User: The target is a WYL domain-containing protein from Bacillus, possibly just one domain of it: MKSLLNRSLNEKSVLDMIYMKNDGTVSKRAIIVHQLKQQYVRAFCFSSRQTKTFRIGNIRCSSFLL

The starting design is a 91-residue minibinder: SEEEEFERLNDRLLELVELAVEKLGIKSFNMEAIEIESKDGRKILAVIEDDEDDNDYFFIMDRNGNIEAFRVNRKDPRYDEIKERILELVR

Computed backbone of the complex, before any changes:
């Protein structure tokens, strides 16, 4: 997981991310990573047009878009 | 720059979140933060959802690093009303 986040950070590439809350609620987010930390990622989220911070432990899978 | 400023503010907010989780004894939670352009400048809103105790914790940090903190119980019959009043602070 962190390798894909790192790649988004370094290449400024759009990552398609599946985010799952502890209750099983799932959302799909298109992001570009701005800052990567031990447990958190700060990223621009295209659907909301906002910078958000997510817990890395809640990211289930990702793939690159373009 | 404003981006560098908010990287630093985000770092401080996450330190606060980790401290709050520790001090409150929260063992299982969800967290998300959002940077919002409000009437008096950009702010960071962080929400911690405690899985065990039905409390949501809201932190609002302004550009100067000032923090307002709120706790709302999800079982309070006025939960939606109270949450909406908190969210008005970042609009």
């Amino acid at each position: 997981m962190k390798s894909l986040l790192n790649r988004s950070l370094n290449e400024k590439s759009v990552l398609d991310m599946i985010y799952m809350k502890n209750d099983g609620t799932v959302s799909k987010r298109a992001i570009i990573v701005h800052q990567l930390k031990q447990q958190y990622v700060r990223a621009f989220c295209f659907s909301s047009r906002q910078t958000k911070t997510f817990r890395i432990g809640n990211i289930r899978c990702s793939s690159f878009l373009l | 720059s404003e981006e560098e400023e908010f990287e630093r503010l985000n770092d401080r907010l996450l330190e606060l979140v980790e401290l709050a989780v520790e001090k409150l004894g929260i063992k299982s939670f969800n967290m998300e933060a959002i940077e919002i352009e409000s009437k008096d400048g950009r702010k960071i809103l962080a929400v911690i959802e405690d899985d065990e105790d039905d409390n949501d914790y809201f932190f609002i940090m302004d550009r100067n690093g000032n923090i307002e903190a709120f706790r709302v119980n999800r079982k309070d019959p006025r939960y939606d009303e109270i949450k909406e009043r908190i969210l008005e602070l970042v609009r």

Where do they meet?

Reply: The binder's first strand pairs with a target strand, with backbone hydrogen bonds from A33 to target T53 and from E35 to target T51. Its first helix lies across target Q35, K37, Y40 and R42. Binder acids form salt bridges with target K21, R29, K37 and R42. All structures here are modelled, so every effect on binding is a prediction rather than a measurement.

User: What do the binder mutations F29H and E35F do?

Reply: Computed binding goes down sharply. At opposite ends of the first strand, F29 rests against target R55, while E35 forms a salt bridge with target R42. The mutant has no reliable pose, so its contacts are unknown. Losing either the hydrophobic ring or the charge could be responsible.

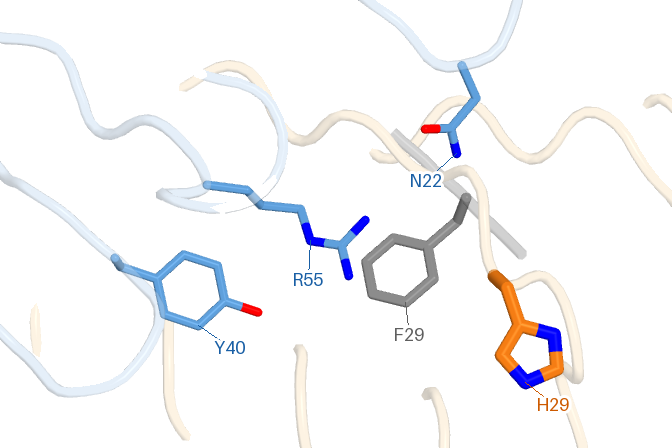
F29H overlaid on the earlier pose near target N22, Y40 and R55, with the old side chain gray, the new one orange and target residues blue. In every panel, a dashed line is a polar contact in that particular model; the description keeps to bonds found in a majority of the models.

User: And E35Q alone?

Reply: The modelled interface deteriorates badly, and the binder cannot be placed with confidence. Glutamine keeps glutamate's size and could make the same backbone bond to target T51, but it is neutral. That suggests the charge pairing with target R42 is important.

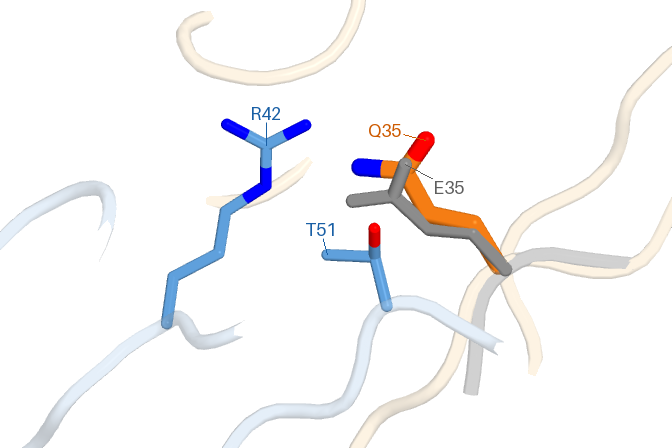
E35Q overlaid on the earlier pose, beside target R42 and T51.

User: What about N30D with E49D?

Reply: Computed binding is essentially unchanged. D30 keeps asparagine's contacts with target K21 and N22 and adds a hydrogen bond to target N58. On the second strand, the shorter D49 loses the salt bridge to target K21. The gain and loss may cancel, and the starting sequence remains the working design.

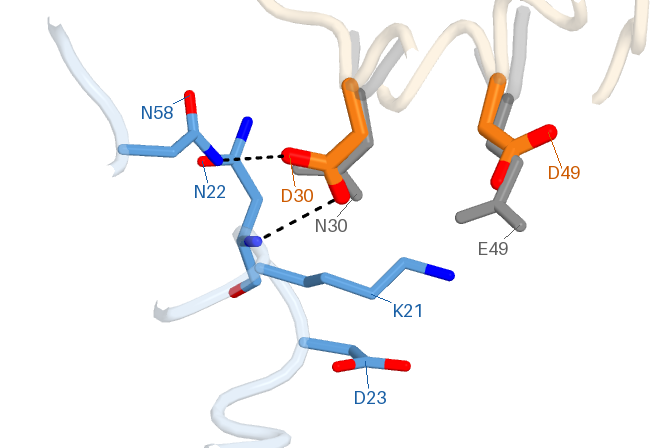
N30D and E49D with target K21, N22, D23 and N58.

User: How does the mutant with D11K, L14I and I34V fare?

Reply: It suffers a large drop in computed binding, with no dependable pose. On the helix, D11 pairs with target K37, and L14 sits against target K37, Y40 and T53. On the strand, I34 touches target Q50 and K52. Putting lysine opposite lysine plausibly causes repulsion, though this mutant cannot separate the three mutations.

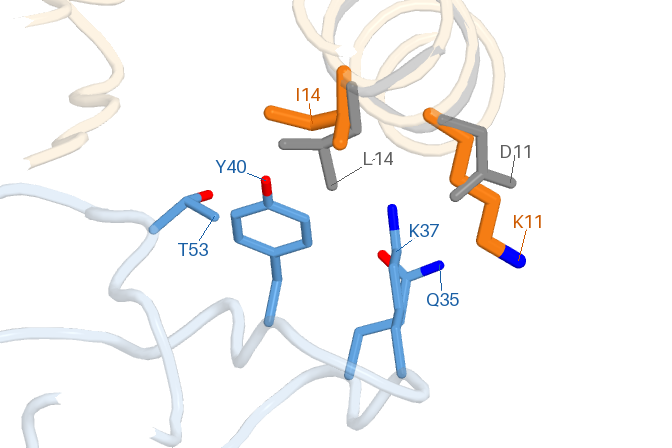
L14I and D11K overlaid on the earlier pose near target Q35, K37, Y40 and T53.

User: What happens with F6H and E35V?

Reply: The modelled interface deteriorates severely, leaving no trustworthy arrangement. F6, on the helix, only grazes target R42, whereas E35 forms a salt bridge with it. Given E35Q, losing the acid could be enough to explain this, although H6 may contribute.

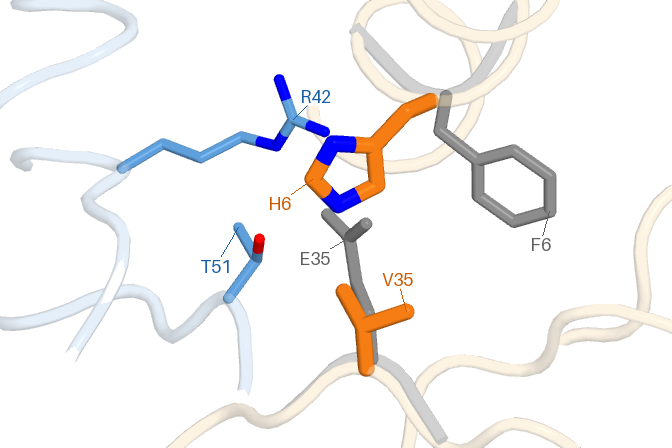
E35V and F6H overlaid on the earlier pose near target R42 and T51.

User: And F6E with V17M?

Reply: Computed binding goes far down, and the pose is uncertain. These helix residues hardly reach the target, with F6 skimming its R42 and V17 its Y40, so the contacts don't explain the result.

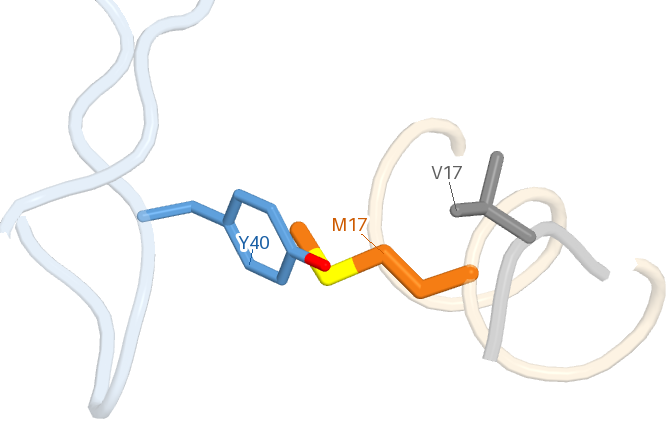
V17M overlaid on the earlier pose beside target Y40.

User: What do E3A and N10F do?

Reply: They lower computed binding. On the helix, E3 forms another salt bridge with target R42, while N10 lies against that arginine and hydrogen-bonds to target K37 and T53. No reliable pose emerges for the mutant, but neither new side chain could supply those polar interactions, which may account for the decline.

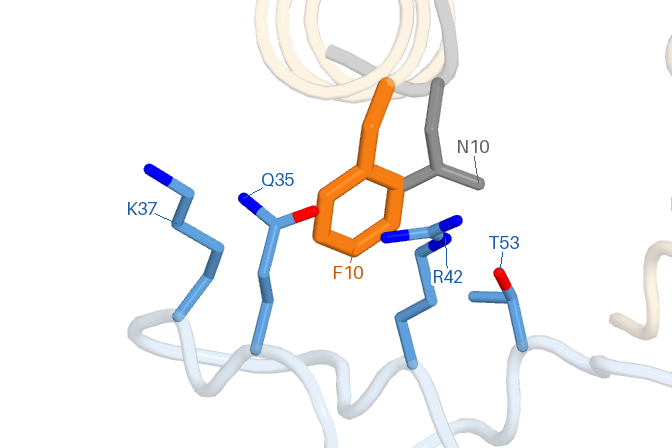
N10F with target Q35, K37, R42 and T53.

User: What about I34V by itself?

Reply: The modelled interface improves, and this mutant becomes the working design. Valine touches target Q50 and K52 just as isoleucine does, keeping the beta branching that suits a strand with one carbon fewer. Elsewhere, binder L14 loses contact with target K37. These contacts offer no clear reason for the gain, but the earlier triple mutant's decline now points toward D11K or L14I.

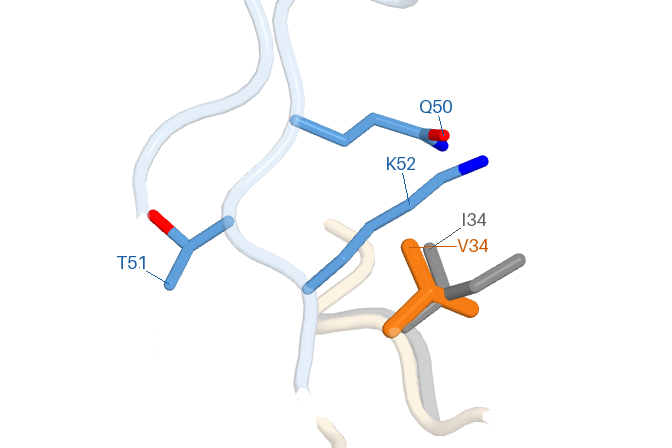
I34V with target Q50, T51 and K52.

User: How do L14W and E35T fare on that background?

Reply: Computed binding falls steeply, with no convincing placement of the binder. Threonine cannot replace the salt bridge from E35 to target R42, and tryptophan may be too bulky where L14 meets target Y40 and T53. Since removing the charge is damaging alone, tryptophan's share is unclear.

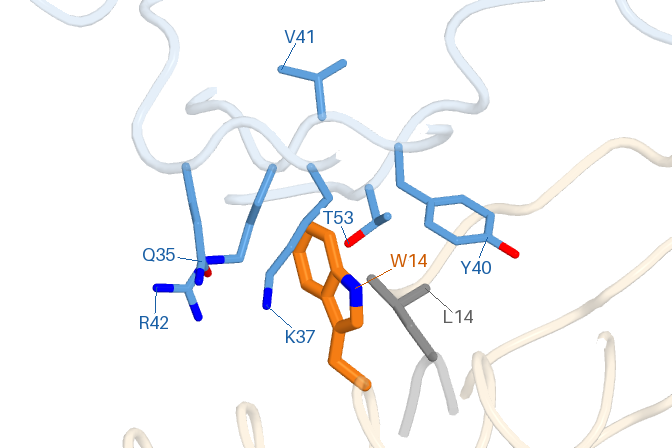
L14W with target K37, Y40, R42 and T53.

User: What about E7A, L14V and N30I?

Reply: Computed binding goes up, and all three join the working design. A7 makes a backbone hydrogen bond to target Q35, which E7 simply leans on. V14 keeps contact with target Y40 but no longer reaches T53. I30 gives up asparagine's hydrogen bond to target N22 and its contact with K21, lying instead against target M20, N22 and N58.

Nearby, the backbones of binder F29 and M31 gain hydrogen bonds to target N58, while F29 loses its bond to target N22 and E49 its salt bridge to target K21. Nonpolar packing at position 30 may seat the strand better, but no single mutation can take the credit.

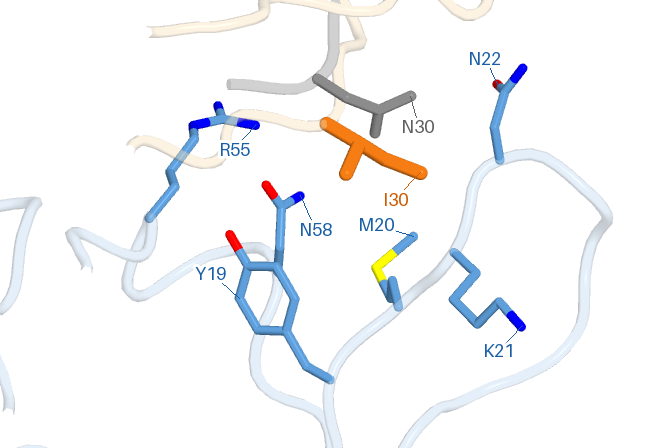
N30I with target M20, K21, N22 and N58.

User: And V14Y, A33Y and V34K?

Reply: The modelled interface deteriorates greatly, and the pose is unresolved. Tyrosines might crowd the places where V14 meets target Y40 and A33 pairs with target T53. Lysine at 34 would also bring a positive charge beside target K52. Any of these could contribute.

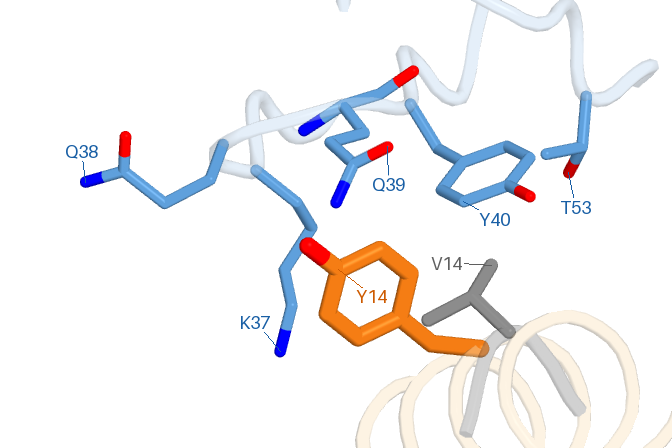
V14Y overlaid on the earlier pose near target K37, Q39, Y40 and T53.

User: What comes of V17F, F29Y and M31Y?

Reply: Computed binding goes down. Y29 adds a hydrogen bond to target R55 and Y31 adds contact with target T53, but F17 only brushes target Y40, where valine sits against it. Binder A7 and D11 also lose their hydrogen bonds to target Q35. The added bulk may shift the helix, costing more than the strand gains.

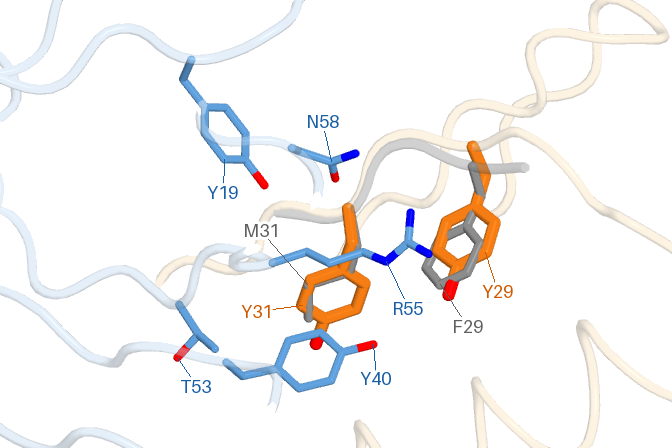
M31Y and F29Y with target Y19, Y40, T53, R55 and N58.

User: What does V14T do alone?

Reply: It sends computed binding sharply down, leaving no reliable pose. Threonine has nearly valine's shape but swaps a methyl for a hydroxyl. The likely lesson is that this spot against the ring of target Y40 needs a nonpolar surface.

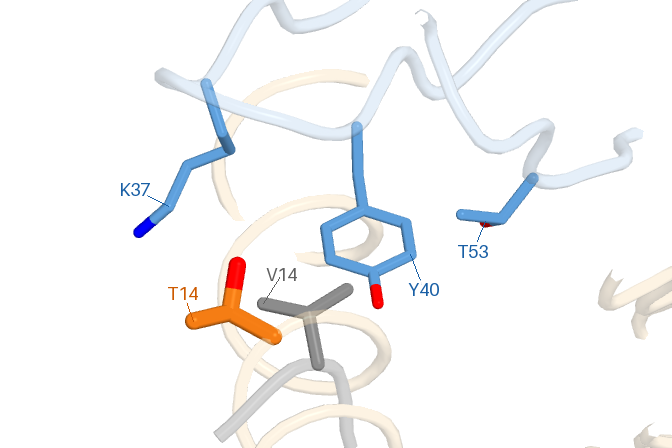
V14T overlaid on the earlier pose near target K37, Y40 and T53.

User: How about E3H, N10L and R74L?

Reply: The modelled interface deteriorates markedly, and the binder's position is uncertain. The mutations remove the acid that pairs with target R42 and the amide that hydrogen-bonds to target T53, while R74, in a binder loop, scarcely reaches target N22. As with E3A and N10F, lost polar contacts are a plausible cause, but positions 3 and 10 again change together.

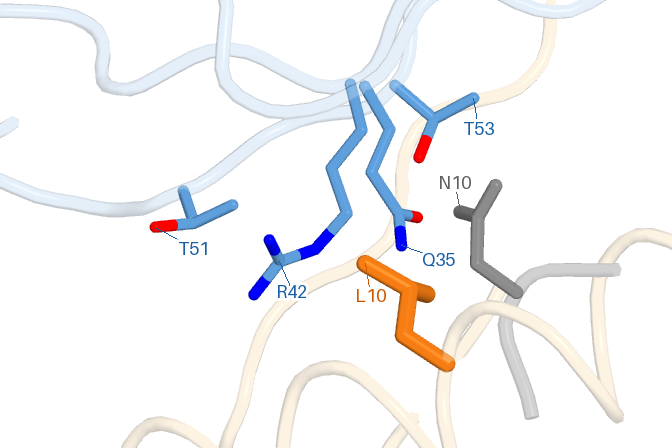
N10L with target Q35, R42, T51 and T53.

User: And I30W with R74L?

Reply: The modelled interface improves, so both enter the working design. W30 keeps contact with target N58 and trades target M20 and N22 for Y19 and K21, whose ring and long side chain can suit a broad indole. Binder E49 regains its salt bridge to target K21, E32 now touches target K52, and D51 touches target N22, although the backbone bonds to target N58 disappear. L74 makes no consistent target contact, so tryptophan is the likelier contributor, though it is not tested alone.

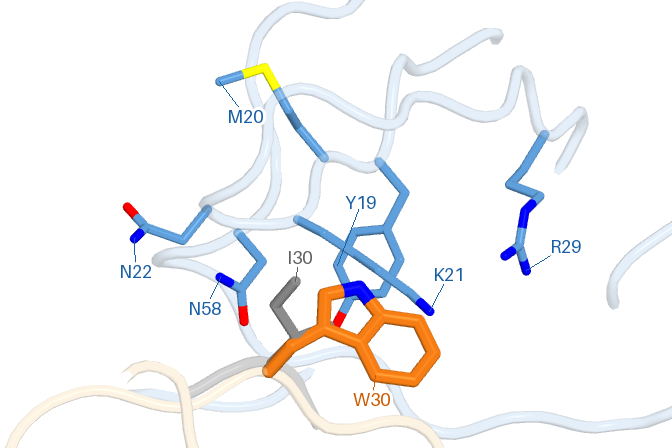
I30W with target Y19, M20, K21, N22 and N58.

User: What does F29L do?

Reply: Computed binding goes down, and the working design keeps F29. Leucine retains both the backbone hydrogen bond and the packing with target R55. Elsewhere, binder E32 stops resting on target K52, while contacts such as binder M31 with target F54 appear, so the contacts give no clear answer. A flat aromatic ring may simply lie against arginine better than a branched chain does.

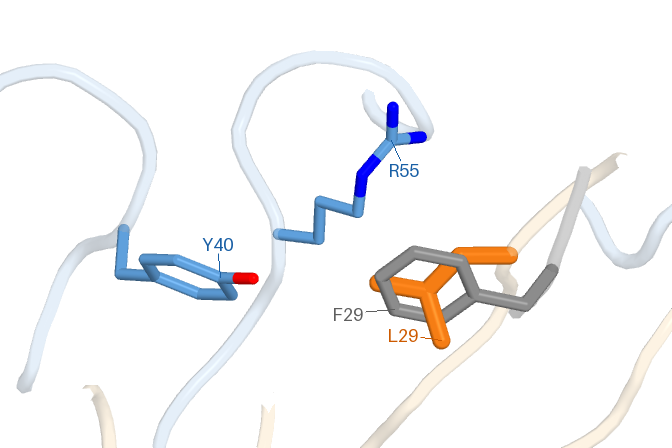
F29L with target Y40 and R55.

User: Which design comes out best overall?

Reply: The one carrying E7A, L14V, N30W, I34V and R74L, with a confident modelled interface and computed binding far above the start: SEEEEFARLNDRLVELVELAVEKLGIKSFWMEAVEIESKDGRKILAVIEDDEDDNDYFFIMDRNGNIEAFRVNLKDPRYDEIKERILELVR

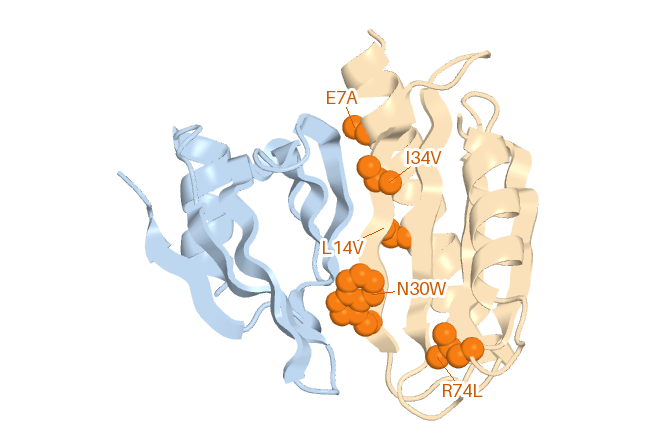
The final complex, with the target pale blue, the binder pale orange and side chains that differ from the start as orange spheres.

User: What does this target want from a binder?

Reply: The predictions favor a strand paired with target T51 and T53, surrounded by acids that meet the target's basic residues. The clearest case is glutamate at binder position 35, facing target R42. The best design also keeps E3, D11, E32 and E49 in salt bridges and N10 hydrogen-bonded to target T53, though none is tested alone.

For packing, they favor a compact nonpolar residue at 14 against target Y40, phenylalanine over leucine at 29 against target R55, and valine over isoleucine at 34. A large hydrophobic side chain at 30, near target Y19 and K21, probably helps too.

They argue against neutralizing position 35 or making 14 polar. Less certainly, because those mutations come in combinations, they disfavor lysines facing the target's lysines and bulky aromatics at binder positions 10, 14, 17 and 33.